# Side-chain swaps in a nanobody against LivF

The starting design is a 117-residue nanobody, modelled with all three of its binding loops (CDR1, CDR2 and CDR3) and part of its framework against LivF, the ATP-binding protein of a high-affinity branched-chain amino acid transporter. Every structure and outcome here is computed by a prediction model, and none is measured in an experiment.

The LivF sequence: MSQIALNLKDVTSGYKASVVLRKLSFSVANGEAVALLGKNGMGKTTLLKTIMGYLPKQSGAVYVHGQDMTRLPPHRIARAGIAYAPQEHALFQDLSIRDNLRLGLANVSVFDERFAEIEPIFPVFATRLRQYAGTLSGGEQKMLLVARALMMRPSIILLDEITEGLQPSVIDRLAEALLWERSRHGTTLLLIEQNVPFALKVADRYAVLKQGEIIDEGDAKEQAAAESIYEHLRV

The starting nanobody: EVQLVESGGGLVQPGRSLTLSCAASGSTFSDLSEGWYRQAPGKQRELVAAISDVGTLYADSVKGRFTISRDNAKNSIYLQMNSLRPEDTALYYCARYEAGPDDRTYWGQGTQVTVSS

Predicted structure:
Amino acid sequence: MSQIALNLKDVTSGYKASVVLRKLSFSVANGEAVALLGKNGMGKTTLLKTIMGYLPKQSGAVYVHGQDMTRLPPHRIARAGIAYAPQEHALFQDLSIRDNLRLGLANVSVFDERFAEIEPIFPVFATRLRQYAGTLSGGEQKMLLVARALMMRPSIILLDEITEGLQPSVIDRLAEALLWERSRHGTTLLLIEQNVPFALKVADRYAVLKQGEIIDEGDAKEQAAAESIYEHLRV
Amino acid sequence: EVQLVESGGGLVQPGRSLTLSCAASGSTFSDLSEGWYRQAPGKQRELVAAISDVGTLYADSVKGRFTISRDNAKNSIYLQMNSLRPEDTALYYCARYEAGPDDRTYWGQGTQVTVSS
Repeated sequence: MSQIALNLKDVTSGYKASVVLRKLSFSVANGEAVALLGKNGMGKTTLLKTIMGYLPKQSGAVYVHGQDMTRLPPHRIARAGIAYAPQEHALFQDLSIRDNLRLGLANVSVFDERFAEIEPIFPVFATRLRQYAGTLSGGEQKMLLVARALMMRPSIILLDEITEGLQPSVIDRLAEALLWERSRHGTTLLLIEQNVPFALKVADRYAVLKQGEIIDEGDAKEQAAAESIYEHLRV
Repeated sequence: EVQLVESGGGLVQPGRSLTLSCAASGSTFSDLSEGWYRQAPGKQRELVAAISDVGTLYADSVKGRFTISRDNAKNSIYLQMNSLRPEDTALYYCARYEAGPDDRTYWGQGTQVTVSS
């Protein structure tokens, strides 16, 4: 029933030696896609890890679908319907494509049904399920990471710079996959990016994070959105 | 540098239980995918169990008998092994995958489990 999928209220978080997020308040509506932009080191990844419970909240609260999840451990937060695609891996290089995908499922009996739905989006995996993930190119590994997130049938997907270092054709495939997911399932997205064209293609609005605070927000579809974002990234 | 240290192995009789532990040190990561592998003499290393934030995966040969769990506060994973059989005899390794520019799996040195009368 909540109109808000993800709500952070005055969240302070970081590592013991430093505070990275500073009483951050931020929300994402059900079915909305929001791009969070900013330079490296400005708190983007820390924000996602804080939402997932991988970092403790020093203060503030996090709500998922209106339920307070501030103090839950990461596996309980993930099972509330959040898929997390980190910038720095989550694939076992020594497990097959199939086994990596199965790790995203709480109930592996649904694998065939779920894979059939995402196979047209990522046909590269159709005949390669027994291949070890470590033999995939970097672009193929990113596609696999996203495929695993989609197979979870999440209500919310958190994406951490998934386009870094990829060829344009792979970036386009990832954008198509995310747009398909939104259209097909109405899934809420929060994506962390530095690739402004990709972010604006997928998102409804943007926010800019600087030194642990949101300093600008806007409609991703407005003509000046890219220019406004680039201006903040330049400084 | 990440170091993984397994413990809890030993000699046990068939039907008994063991709990293996794997503690990580020297790491700052918190979003790990982790697992247990084993290697019996003359055989290739095989997956025993893996754990992610949302699910677990078990080899068919251990399903229903072994349980993997994770304690993020202690930076540790565990393998509860019940109803042990002689064919479970192996050197057990924990593994932790850490993504980065080099995409790397870290392995422990292993702990021996021997199931024998």

Residues are numbered sequentially along each chain, not by an antibody scheme. CDR2 lies against the LivF helix carrying Asp99, Arg102 and Leu103, and also reaches the target's Tyr54. CDR3 makes backbone hydrogen bonds to LivF's His89, while residues from all three loops gather around the target's Phe92. This nanobody is the first working design, and each mutant is compared with the working design of the moment.

## Leu57 to Val

The binder's Leu57, in CDR2, rests against Asp99 and Arg102 of the LivF helix. What happens when it becomes the shorter valine?

By the model, this mutant is more likely to bind, and it becomes the working design. Val57 keeps both contacts and adds the target's Leu95 and Leu103. Valine branches close to the backbone, which may let it nestle among these leucines. Elsewhere, the binder's Phe29 meets LivF's Pro74 and its Asn72 hydrogen-bonds to LivF's His75, although its Val54 leaves the target's Ala78.

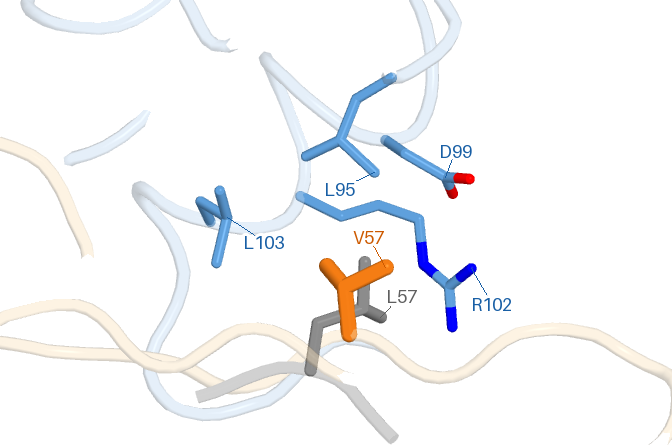
Leu57 to Val, with the old side chain in gray, the new one in orange, and LivF's Leu95, Asp99, Arg102 and Leu103 in blue. Dashes in these pictures mark polar contacts in a single prediction; only those that persist from model to model count as bonds in the text.

## Tyr58 to Asp

Next along CDR2, Tyr58 has no consistent contact with the target. Does exchanging its ring for a small acid matter?

The swap makes the nanobody more likely to bind in the model, so it is kept. Asp58 only grazes LivF's Asp99, and a meeting of two acids does not explain the gain. The benefit may be indirect: the binder's Leu32 and Ala99 now lie against the target's Tyr54, and its Lys63 is no longer near the like charge of LivF's Arg102. Other changes look less helpful, including the approach of the binder's Asp60 to the target's Asp99.

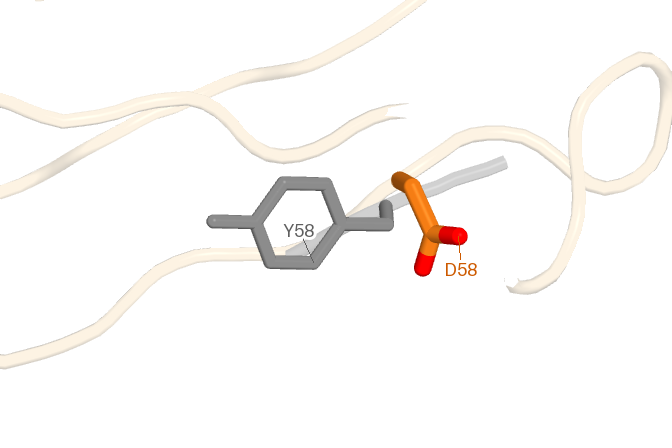
Tyr58 to Asp, with no LivF residue near enough to be drawn.

## Leu32 to Lys

Leu32 in CDR1 now sits against two LivF rings, Tyr54 and Tyr84. How does a long, positively charged lysine fare there?

The model finds this mutant less likely to bind, and leucine stays. Lys32 makes no lasting contact with the target, and the binder's Asn72 loses its hydrogen bond to LivF's His75. The charged tip probably prefers water, leaving the two tyrosines without their nonpolar partner.

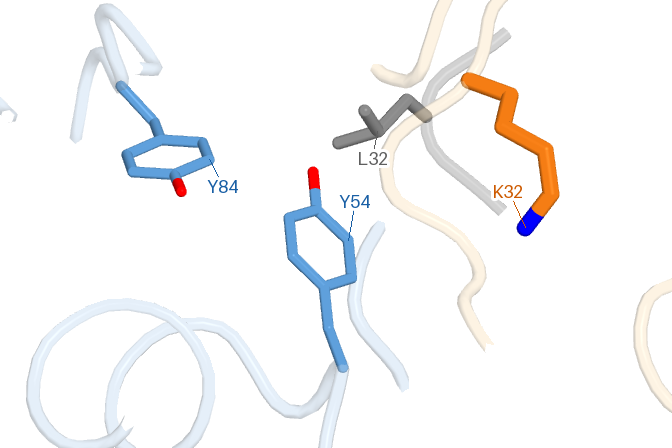
Leu32 to Lys, beside LivF's Tyr54 and Tyr84.

## Ser52 to Asn

Ser52 in CDR2 touches LivF's Leu103 and hydrogen-bonds to its backbone. What follows when asparagine puts an amide in place of the hydroxyl?

With asparagine, the nanobody is predicted to be more likely to bind, and the swap joins the working design. Asn52 makes the same contacts as serine, while the binder's Ala50 and Val54 lose touch with the target's Leu103 and Ala106, respectively. The contacts alone do not account for the improvement, though the longer side chain may reach the backbone with better geometry.

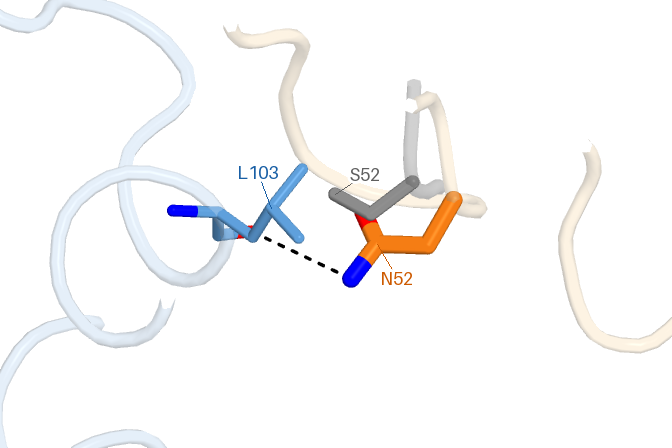
Ser52 to Asn, next to LivF's Leu103.

## Pro101 to Arg

In CDR3, Pro101 lies against the ring of LivF's Tyr15. What does a flexible, charged arginine do in its place?

This mutant is less likely to bind, according to the model, and is set aside. Arg101 only brushes Tyr15, and the binder's Phe29 loses that ring too. The binder's Ser30 and Asp53 also stop packing against the target's Tyr54. Proline's rigidity may hold CDR3 in a shape that helps the other loops settle.

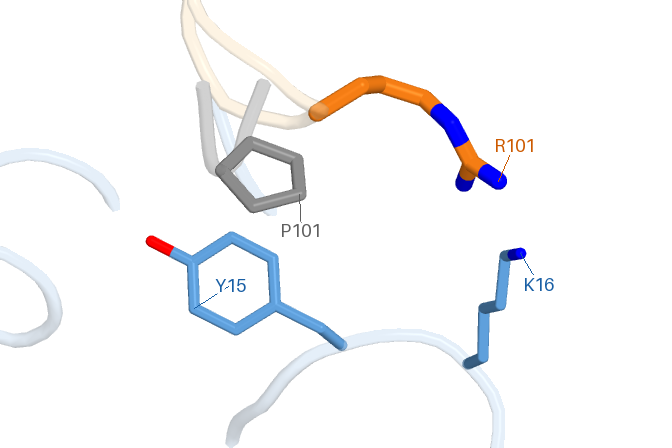
Pro101 to Arg, with LivF's Tyr15 and Lys16.

## Asn52 to Leu

The binder's Asn52 contacts LivF's Leu103 through both packing and a hydrogen bond to the backbone. How does leucine, similar in size but nonpolar, compare?

The model rates the mutant far less likely to bind, so Asn52 remains. The nanobody can no longer be placed reliably on LivF, leaving no new contacts to interpret. Serine and asparagine can both offer a side-chain hydrogen bond and leucine cannot, which suggests that this bond matters.

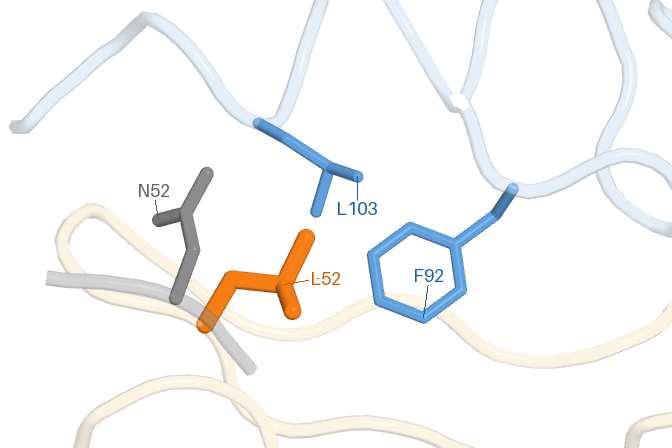
Asn52 to Leu, with LivF's Phe92 and Leu103.

## Gly55 to Asp

Gly55 in CDR2 forms a backbone-to-backbone hydrogen bond with LivF's Leu103. What is the effect of giving it an aspartate side chain?

Binding becomes far less likely by the model, and the working design keeps glycine. No trustworthy arrangement of the complex emerges. With the two backbones so close, there may be no room for a side chain, or the loop may need a bend that only glycine adopts easily.

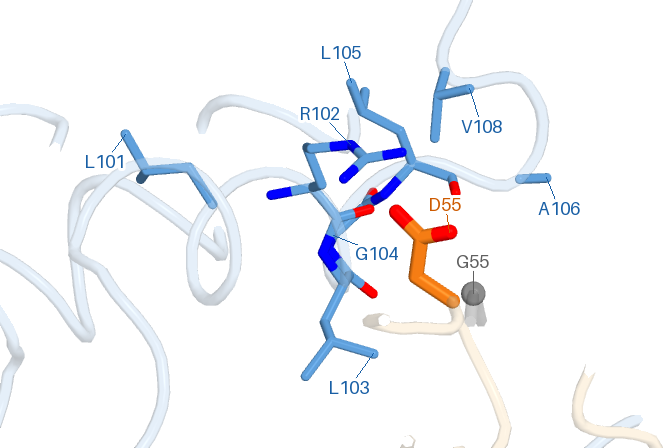
Gly55 to Asp, laid onto the working design's pose near LivF's Leu101 through Ala106 and Val108.

## Leu32 to Val

The binder's Leu32 still spans LivF's Tyr54 and Tyr84. What if it stays nonpolar but becomes one carbon smaller, as valine?

The result is a nanobody far less likely to bind in the model, and the swap is dropped. Val32 scarcely reaches Tyr54 and loses Tyr84 altogether. Taken with the lysine mutant, this suggests that the position needs both a nonpolar tip and enough length to reach the rings.

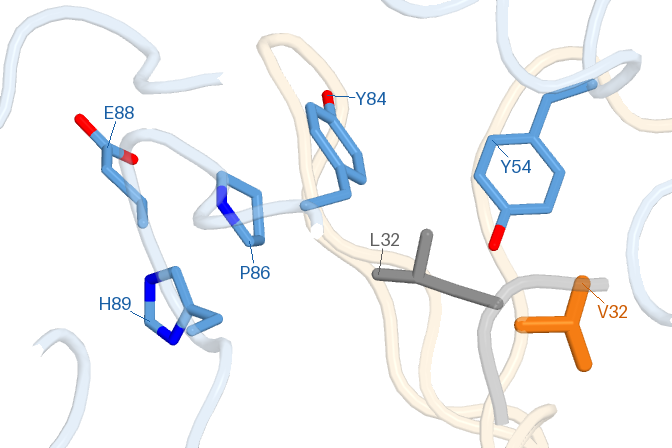
Leu32 to Val, among LivF's Tyr54, Tyr84, Pro86, Glu88 and His89.

## Gly55 to Met

The binder's Gly55 pairs its backbone with that of LivF's Leu103. How does an uncharged, pliable methionine behave here?

It too is far less likely to bind, by the model, and Gly55 stays. Again the prediction settles on no dependable pose. Since an acid and a nonpolar residue fare alike, the likely problem is the presence of a side chain, whatever its charge.

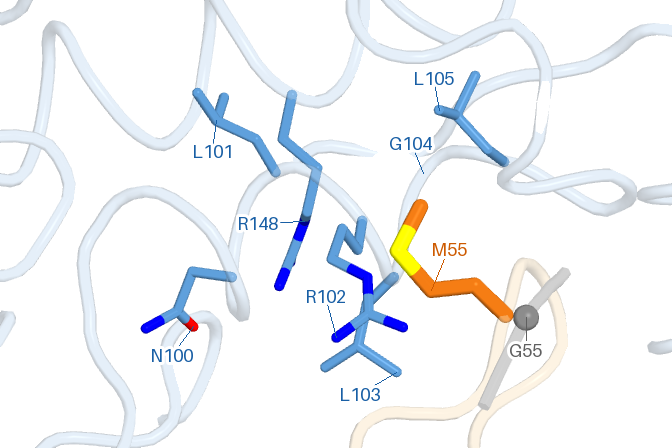
Gly55 to Met, laid onto the working design's pose near LivF's Asn100 through Leu105 and Arg148.

## Asp103 to Asn

The binder's Asp103, in CDR3, forms a salt bridge with LivF's Lys49 and a backbone hydrogen bond to its His89, while sitting near the like charge of its Glu88. What does neutral asparagine change?

The model finds the mutant about as likely to bind as before, and Asp103 is retained. Asn103 hydrogen-bonds to Lys49 and rests against His89, and the backbone of the binder's Ala99 also bonds to Lys49. Losing the salt bridge may be roughly offset by these bonds and by relief from the repulsion with Glu88.

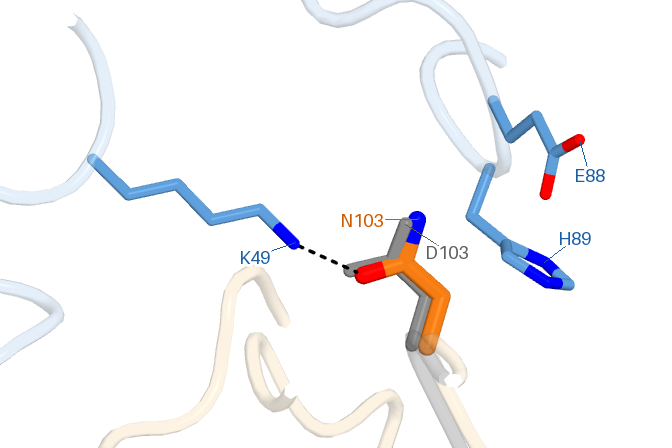
Asp103 to Asn, with LivF's Lys49, Glu88 and His89.

## Ser30 to Phe

Ser30 in CDR1 touches LivF's Tyr54. What comes of replacing this small polar residue with a bulky phenylalanine?

This mutant is more likely to bind, the model predicts, and it becomes the working design. Phe30 keeps Tyr54 and extends to the target's Pro73 and Pro74, while the binder's Leu32 gains LivF's Pro86. Aromatic rings pack well against prolines, so phenylalanine probably covers a nonpolar patch beyond serine's reach.

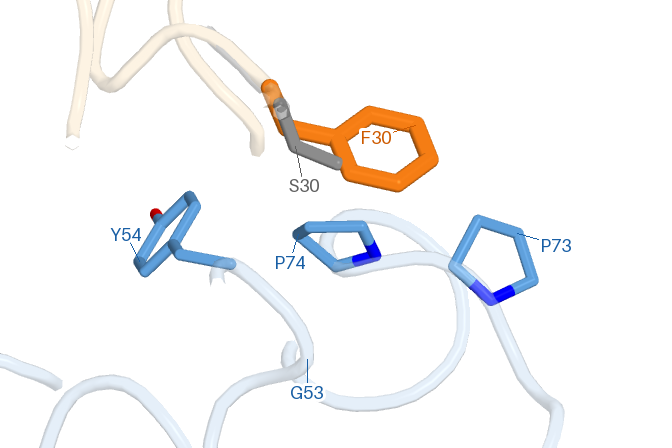
Ser30 to Phe, with LivF's Gly53, Tyr54, Pro73 and Pro74.

## Pro101 to Glu

The binder's Pro101 still leans on LivF's Tyr15, whose neighbor is Lys16. How does a negatively charged glutamate do?

Glutamate leaves the nanobody less likely to bind in the model, so proline remains. Glu101 keeps the contact with Tyr15, but the binder's Phe30 and Asp53 stop packing against the target's Tyr54, and its Leu32 loses LivF's Pro86. Residues of either charge thus disturb the packing around Tyr54, which points to a structural role for proline.

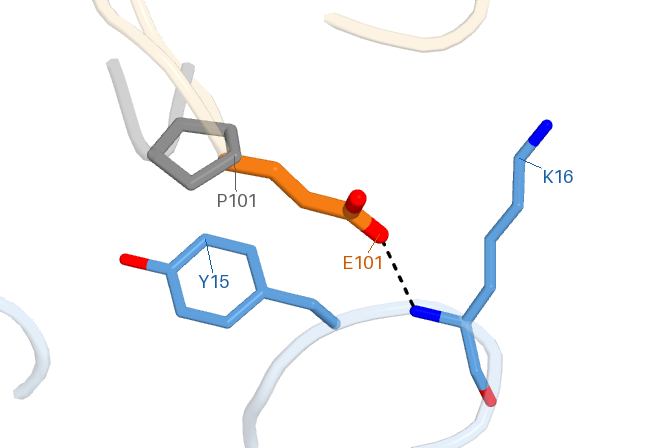
Pro101 to Glu, beside LivF's Tyr15 and Lys16.

## Ser33 to Gly

Ser33 in CDR1 sits against LivF's Phe92. What happens when glycine removes this small side chain?

By the model, the mutant is far less likely to bind, and Ser33 is kept. Gly33 makes only glancing contact with Phe92, and the binder's Asp103 no longer packs against the target's Glu88. The swap may open a gap beside a central ring and also loosen CDR1, since the contact changes alone look modest for so large a drop.

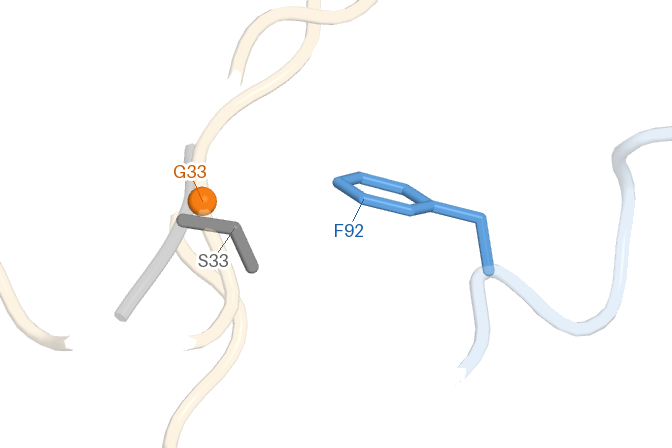
Ser33 to Gly, next to LivF's Phe92.

## Gly100 to Gln

Gly100 in CDR3 hydrogen-bonds through its backbone to LivF's Lys49. What does glutamine, with polar groups of its own, bring?

The prediction is that this mutant is less likely to bind, so glycine stays. Gln100 merely skims the target's Tyr15 and Lys49, the backbone bond is gone, and the binder's Leu32 loses LivF's Pro86. Glycine probably permits a turn that points the backbone toward the lysine.

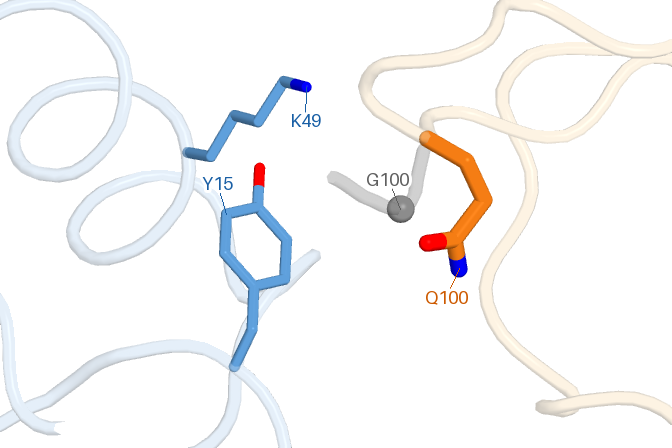
Gly100 to Gln, with LivF's Tyr15 and Lys49.

## Ser30 to Phe, Ser52 to Asn, Leu57 to Val and Tyr58 to Asp together

The best design of the series carries these four swaps. By the model, it is far more likely to bind than the starting nanobody, and its interface is predicted with confidence.

Its sequence: EVQLVESGGGLVQPGRSLTLSCAASGSTFFDLSEGWYRQAPGKQRELVAAINDVGTVDADSVKGRFTISRDNAKNSIYLQMNSLRPEDTALYYCARYEAGPDDRTYWGQGTQVTVSS

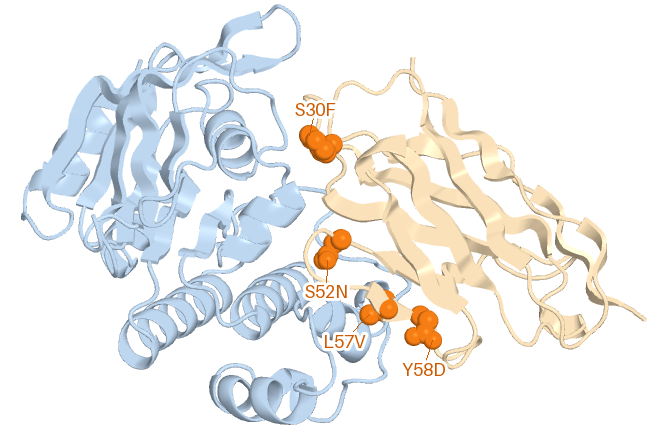
The whole final complex, with LivF in pale blue, the nanobody in pale orange, and the side chains that differ from the start as orange spheres.

## What LivF wants from a binder

The predictions favor nonpolar side chains with enough reach around LivF's Tyr54: phenylalanine at binder position 30, extending to the target's Pro73 and Pro74, and leucine at 32, extending to its Tyr84 and Pro86. The target's Phe92 is surrounded by the binder's Ser33, Leu47, Ala50 and Tyr97, of which only Ser33 is tested here.

Along the helix bearing LivF's Leu103, the model prefers a hydrogen-bonding side chain at binder position 52, with asparagine ahead of serine, along with glycine at 55 and a compact valine at 57. Aspartate outranks tyrosine at 58 for reasons that remain unclear. In CDR3 it favors Gly100 and Pro101, and accepts either aspartate or asparagine at 103, facing the target's Lys49.

The binder changes that the predictions most strongly disfavor are adding a side chain at 55, making 52 nonpolar, shortening Leu32 and removing the side chain of Ser33. They also weigh against lysine at 32, glutamine at 100 and a residue of either charge in place of Pro101.